Researcher: A leucine on a helix crowded with charged side chains marks this site on the target, an EthD family reductase. The binder is an antibody Fv, numbered sequentially along each chain.

The target sequence is: MIKITFCLTRLPHLSREAFQTYWRETHAPLVAARAELLKIRRYVQSHTLPDEAFAGLAASRAGPPAYDGVAELWWDRIEDLGSDDPAARRAGLELLEDERNFIDLAKSPIFLVEEHEIVRR

The starting Fv is: VH: QVQLVQSGAEVKKPGASVKVSCKAFGYTFTKSSIHWVRQAPGQGLEWVGWIHAKFGFTNYAQKFQGRVTMTRDTSISTAYMELSRLRSDDTAVYYCARLEVDSLGLDIWGQGTMVTVSS VL: DIQMTQSPSSVSASVGDRVTIACRASESVGEFLNWYQQRPGKAPQLLIYATDSLHSGVPSRFSGSGSGTDFTLTINSLQPEDFATYYCQQGFSRPFTFGGGTKLEIK

In silico complex, binder last:
Amino acid sequence: MIKITFCLTRLPHLSREAFQTYWRETHAPLVAARAELLKIRRYVQSHTLPDEAFAGLAASRAGPPAYDGVAELWWDRIEDLGSDDPAARRAGLELLEDERNFIDLAKSPIFLVEEHEIVRR
Amino acid sequence: QVQLVQSGAEVKKPGASVKVSCKAFGYTFTKSSIHWVRQAPGQGLEWVGWIHAKFGFTNYAQKFQGRVTMTRDTSISTAYMELSRLRSDDTAVYYCARLEVDSLGLDIWGQGTMVTVSS
Amino acid sequence: DIQMTQSPSSVSASVGDRVTIACRASESVGEFLNWYQQRPGKAPQLLIYATDSLHSGVPSRFSGSGSGTDFTLTINSLQPEDFATYYCQQGFSRPFTFGGGTKLEIK
């Protein structure tokens, strides 16, 4: 399996709550409707909690501001991310168009990862 | 009979404001966004901005930032564009158009509203 | 902002001719390229979205092609109703931007 990790920064004029509501209620159904066509095996939205919930963790590391959420999507194989099927390409374009409505794409890194499970309890 | 119906023509003096309405018929207004595009006489098309019909999210072209406000009333399926501090170069036909995810293009256009700014 | 350049600015053609209109983006717009037809005194109408997808009800004599920065609208076997102004538009980034238009006139 291959996974995309997409670390999301909201558009500047949105509150985190408005961004997360749009993401869950509007964007998520669009992804779900296209999941079979795009060969998505699993889709998880991690919604960043209010900053107060983890202020001590963040401050102790002096890192950059938290993202507003993280999207994770899984495929069976890396070849499944690309498609010559016109319908699949169009589905991907439709999702990207909707992302422009609420995501600051230039500040939202997207990358492929390989998972290594270190602890399972 | 999916359509967008806009308010009538307006004649304004420089420095005034105008508010154009765009009423949706024959489809679920809250499943779309409304984009505003203008066309000065004899000129091409210029994007002004958009509003999400359900959430009210907006984004405006930089040249209109601070002068344009887009709103909507979901109870009557209507979007609005208000442009303030009008100048003579704001004279144009103002269109509203629907963007639907499945088309990726502006697939339904209103008939246009002529706004004339003259001293 | 992404600038869209159309060529030619005008074309004279006869019914039955094949016409090709070019659109170039100042940077890649992927496949987010749309084409509109505007008849005099009327609102624009969507012809083609996502480079090559025909909008509902658009005759098959219209076709689109290209990718990235270079795009083409082709009209095969012109009909009298095709004499209008044509605009390309990128939907890749906001603000959306349009080409300057191509006026298609009857010869």

How do they meet?

Modeller: That leucine, target L93, lies against VH L104, VL E31 and VL F32. The target's R89, E97 and R34 form salt bridges with VL E31, VL R94 and VH D102 respectively, while aromatic residues of CDR-H2 gather around target Y22. All structures here are computed rather than measured, as is each verdict on whether binding rises, falls or holds. Each mutant is made from the incumbent, the best design so far, and compared with it.

Researcher: Does VL F92H favour binding or disfavour it?

Modeller: Neither, the predictions suggest. In CDR-L3, the phenylalanine rests against target R100 and also makes a backbone hydrogen bond to it. Histidine keeps the bond and loses the packing, so that packing probably contributes little. The starting design remains the incumbent.

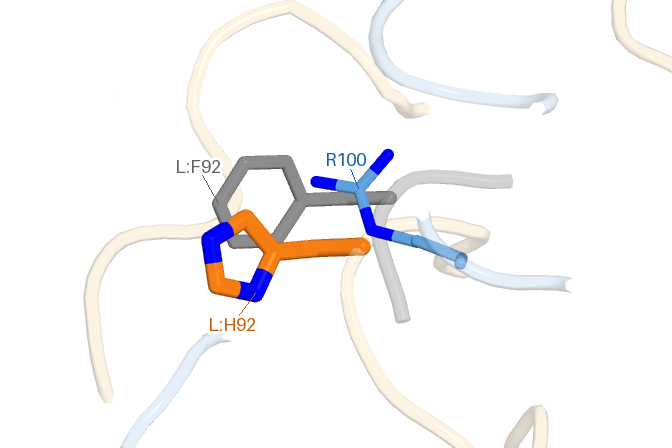
VL F92H beside target R100, with the old side chain in gray, the new one in orange and the target in blue. Throughout, dashed lines are the polar contacts of just the one model drawn; the text counts only contacts that most of the models share.

Researcher: How does VL F32L change affinity for the target?

Modeller: It is predicted to lower it sharply. This CDR-L1 ring covers target L93 and L96, and with leucine there is no reliable placement of the Fv. Leucine is still hydrophobic, so I infer that the patch needs the particular shape of phenylalanine.

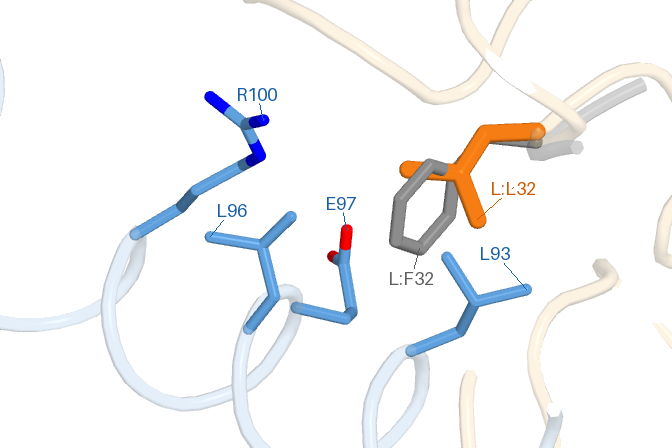
VL F32L with target L93, L96, E97 and R100.

Researcher: Do VH L104N and VL F92E together improve recognition of the target?

Modeller: No, predicted recognition becomes much worse. VH L104, in CDR-H3, lies across target L93, E94 and E97, while VL F92 adjoins target R100. The mutant's contacts are uncertain. Burying a polar amide where leucine sat could be costly, and glutamate adds charge near a helix with several acidic residues, but the two effects cannot be separated.

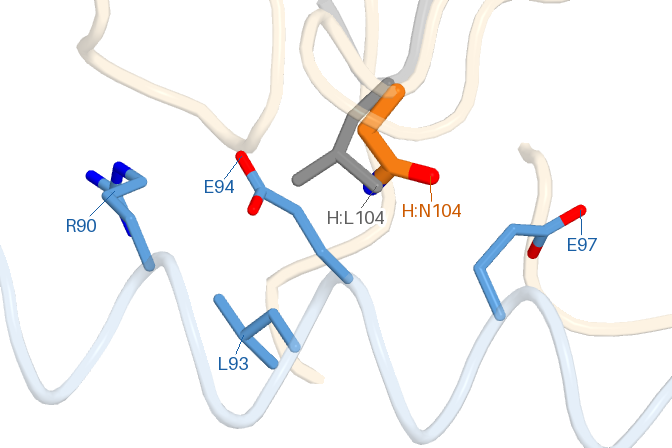
VH L104N with target R90, L93, E94 and E97.

Researcher: Is the VH D102P version a better binder than the incumbent?

Modeller: No, it is modelled as a poorer one. The CDR-H3 aspartate pairs with target R34, although it also sits near the like charge of target E94. Proline removes the charge and restricts the backbone. Either might hurt, and the mutant's structure is too uncertain to say which.

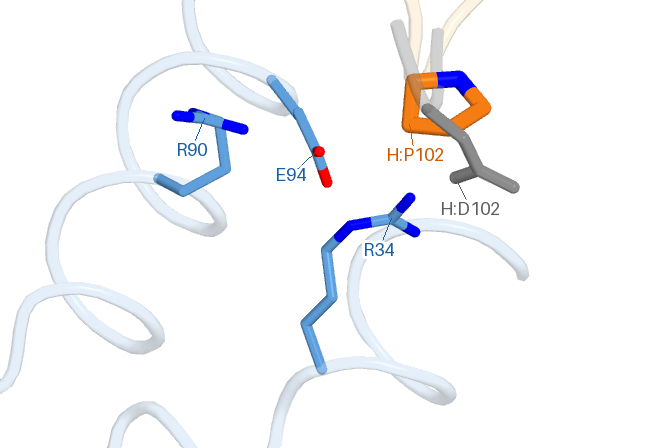
VH D102P with target R34, R90 and E94.

Researcher: Which binds more tightly, the VH K54T mutant or the incumbent?

Modeller: The incumbent, by a wide predicted margin. This CDR-H2 lysine only grazes target E25, yet the threonine mutant has no dependable binding arrangement. So slight a contact does not explain the loss.

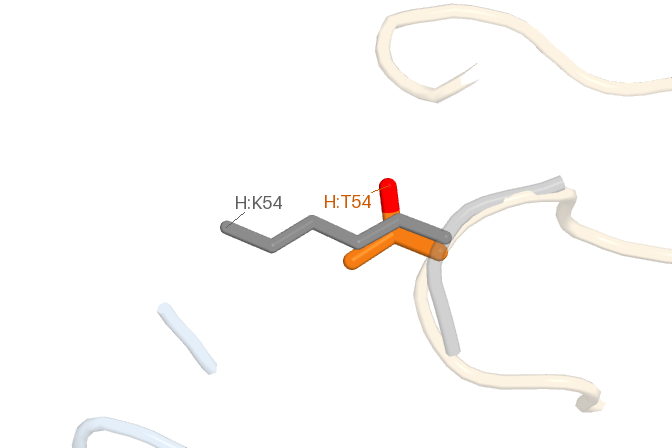
VH K54T, with the old binder laid onto the new pose and no target residue close enough to draw.

Researcher: Does combining VH D102T with VL R94S favour binding or disfavour it?

Modeller: It strongly disfavours it in the prediction. VL R94, in CDR-L3, forms a salt bridge with target E97 and hydrogen bonds to target N101 and the backbone of target R100. Serine has neither that reach nor that charge, and threonine cannot replace the VH D102 salt bridge to target R34. The new contacts are unresolved, and either loss could matter.

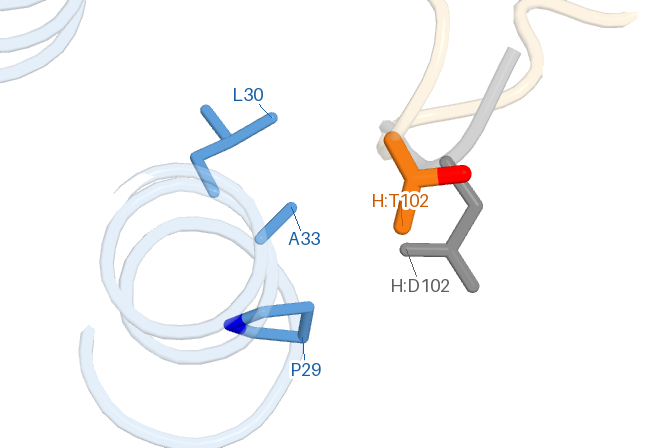
VH D102T with target P29, L30 and A33, the old binder laid onto the new pose.

Researcher: How do VH K54R and VL F96Y together change affinity?

Modeller: They are expected to lower it greatly. VH K54 only brushes target E25, and VL F96 in CDR-L3 scarcely reaches target E97. Both substitutions are conservative, keeping a positive charge and an aromatic ring, yet the mutant cannot be placed with confidence. The contacts offer no explanation.

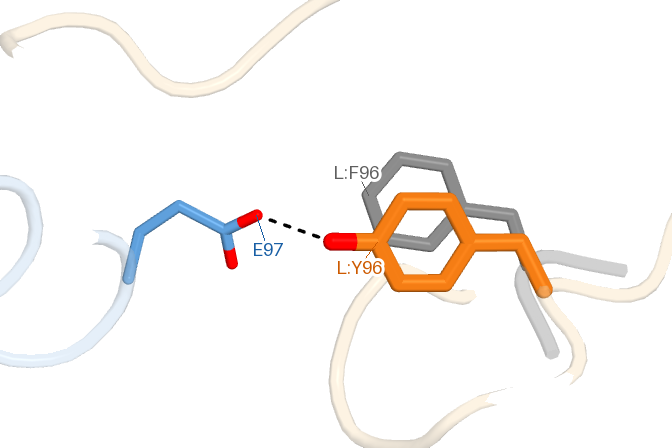
VL F96Y beside target E97.

Researcher: Does VH F55W improve recognition of the target?

Modeller: Yes, predicted recognition improves. The CDR-H2 phenylalanine lies on target Y22 and T26. Tryptophan spreads over target T21, Y22 and E25 and hydrogen bonds to T26. Its larger ring system and its NH donor plausibly suit this partly aromatic, partly polar helix face. This mutant becomes the incumbent.

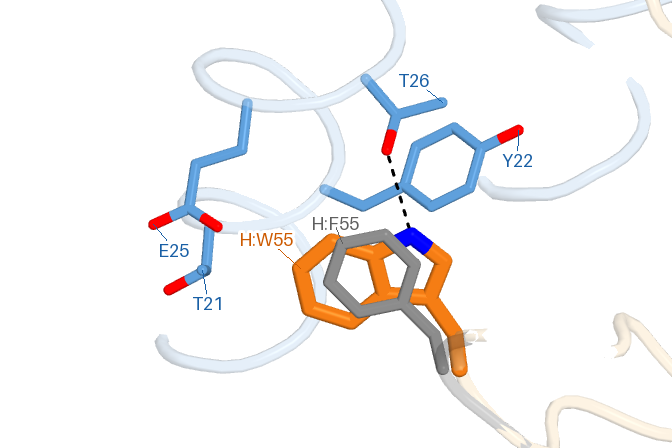
VH F55W with target T21, Y22, E25 and T26.

Researcher: Is the version with VH S33T and VL S53G a better binder than that incumbent?

Modeller: Yes, it is predicted to be better. VH position 33, in CDR-H1, stays at the fringe of target N101, while glycine in CDR-L2 gives up the serine's hydrogen bond to target R90. That arginine gains a hydrogen bond with VL Y49 and a backbone hydrogen bond with VH D102. VH V101 also gains packing against target D98, although VL E31 loses some against target R89. The interface may settle more favourably around R90, but neither substitution can take the credit alone. Both join VH F55W in the incumbent.

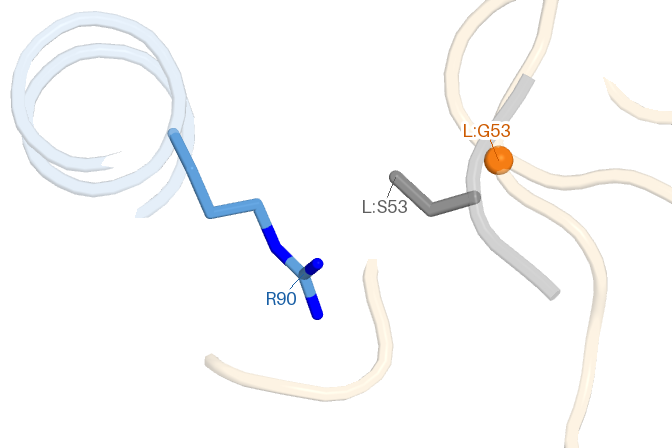
VL S53G beside target R90.

Researcher: Between the VH L104F mutant and the incumbent, which binds more tightly?

Modeller: The incumbent is computed to bind far more tightly. Its leucine fits among target R90, L93, E94 and E97. Phenylalanine loses the E97 contact, and VH D102 replaces VH V101 against target E94. The bulkier, rigid ring may displace CDR-H3 from a seat that fits leucine.

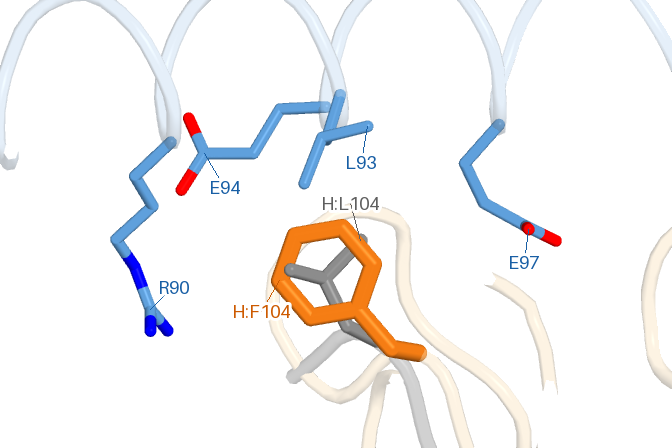
VH L104F with target R90, L93, E94 and E97.

Researcher: Do VH F57I and VL F92V together favour binding or disfavour it?

Modeller: They heavily disfavour it, as modelled. VH F57, in CDR-H2, spans target L14, A18 and Y22, whereas isoleucine misses A18. VL V92 retains the backbone hydrogen bond to target R100, and VH L99 gains contact with target E97. Reduced coverage at VH position 57 is a plausible cause, though that substitution is not seen alone.

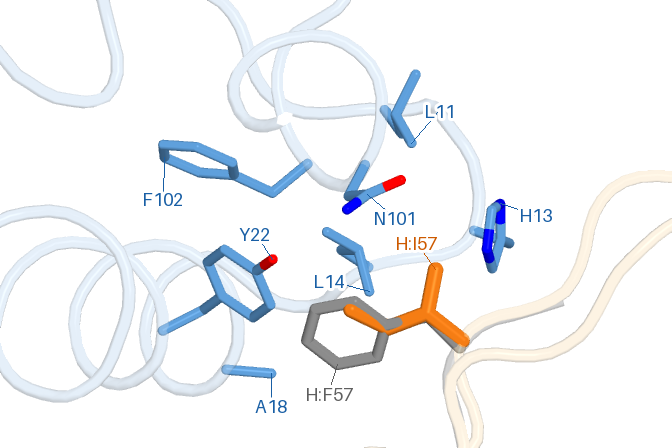
VH F57I with nearby target residues, including L14, A18 and Y22.

Researcher: What do VL F32L and VL Y49Q together do to affinity?

Modeller: They lower predicted affinity. VL F32 touches target L93, L96 and R100 in the incumbent, but leucine reaches only L93. The framework residue VL Y49 both lies against target R90 and hydrogen bonds to it, whereas glutamine hardly meets it. Packing shifts elsewhere too: VH V101 trades target E94 and D98 for L30, VH L99 replaces VH L104 against target E97, and VL E31 regains packing on target R89. Those gains apparently fail to offset the losses.

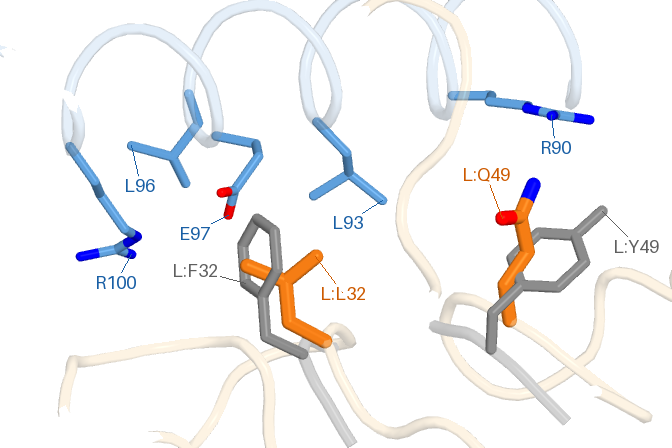
VL F32L and VL Y49Q with target R90, L93, L96, E97 and R100.

Researcher: Does VH D102K with VL R94T give improved recognition?

Modeller: No, modelled recognition worsens severely, and the mutant has no trustworthy pose. Threonine is too short and lacks the charge to reproduce the arginine's links to target E97, R100 and N101. VH D102 makes a backbone hydrogen bond to target R90 in the incumbent, and lysine would bring a positive charge near that arginine. Either change could be responsible.

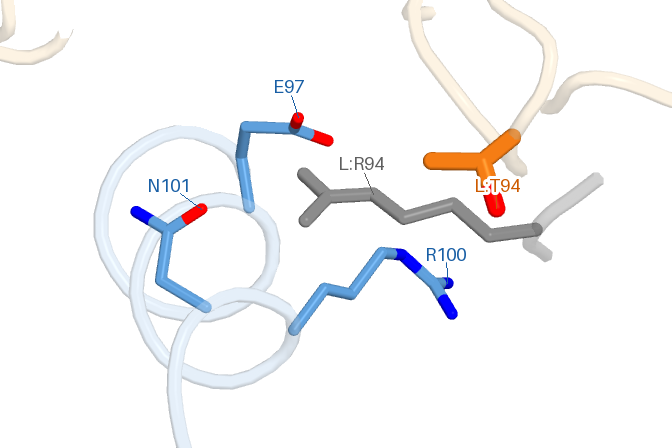
VL R94T with target E97, R100 and N101.

Researcher: Is the VL F32W version a better binder than the incumbent?

Modeller: No, it is predicted to be far poorer. Phenylalanine fits against target L93, L96 and R100, while the tryptophan mutant's contacts cannot be assigned reliably. Since the smaller leucine also fares badly, I infer that this position is selective for size and shape.

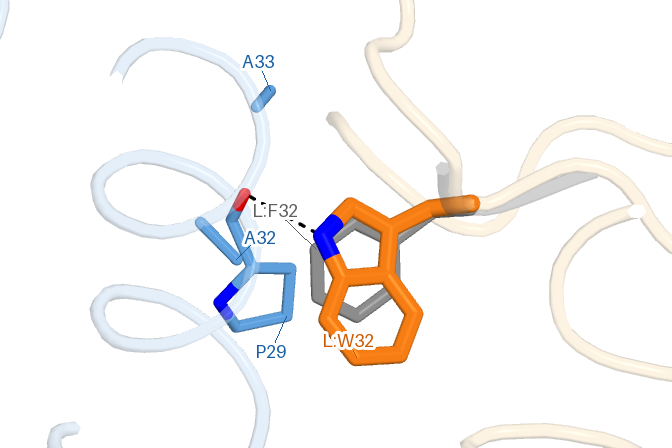
VL F32W with target P29, A32 and A33, the old binder laid onto the new pose.

Researcher: Which design ranks best overall?

Modeller: The one carrying VH S33T, VH F55W and VL S53G. Its predicted binding is far better than that of the starting Fv, with moderate confidence in the modelled interface.

Its sequence is: VH: QVQLVQSGAEVKKPGASVKVSCKAFGYTFTKSTIHWVRQAPGQGLEWVGWIHAKWGFTNYAQKFQGRVTMTRDTSISTAYMELSRLRSDDTAVYYCARLEVDSLGLDIWGQGTMVTVSS VL: DIQMTQSPSSVSASVGDRVTIACRASESVGEFLNWYQQRPGKAPQLLIYATDGLHSGVPSRFSGSGSGTDFTLTINSLQPEDFATYYCQQGFSRPFTFGGGTKLEIK

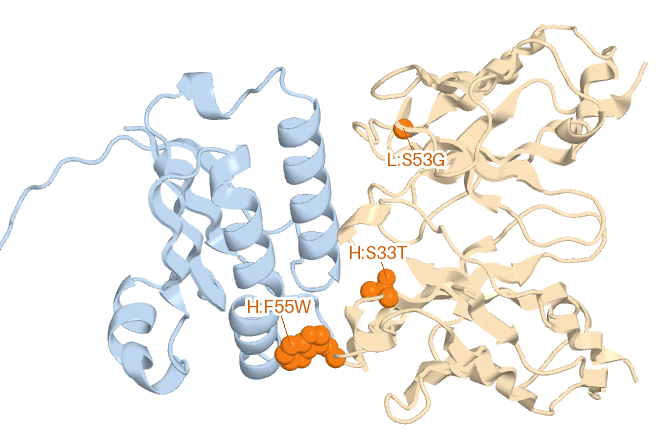
The whole final complex, with the target in pale blue, the binder in pale orange and the side chains that differ from the start as orange spheres.

Researcher: What does this target want from a binder?

Modeller: The predictions favour broad aromatic coverage around target Y22, with tryptophan at VH 55, which also hydrogen bonds to target T26, and probably phenylalanine at VH 57. Around target L93 they favour closely fitting hydrophobic side chains: leucine at VH 104 and phenylalanine at VL 32.

For the charged surroundings, they favour aspartate at VH 102 and, on the evidence of paired substitutions only, arginine at VL 94 facing target E97 and tyrosine at VL 49 facing target R90. Threonine at VH 33 and glycine at VL 53 are favoured as a pair. VL 92 appears to work mainly through a backbone hydrogen bond and tolerates histidine.

They argue against leucine or tryptophan at VL 32, phenylalanine at VH 104 and proline at VH 102. They also favour keeping lysine at VH 54, although its contacts do not show why.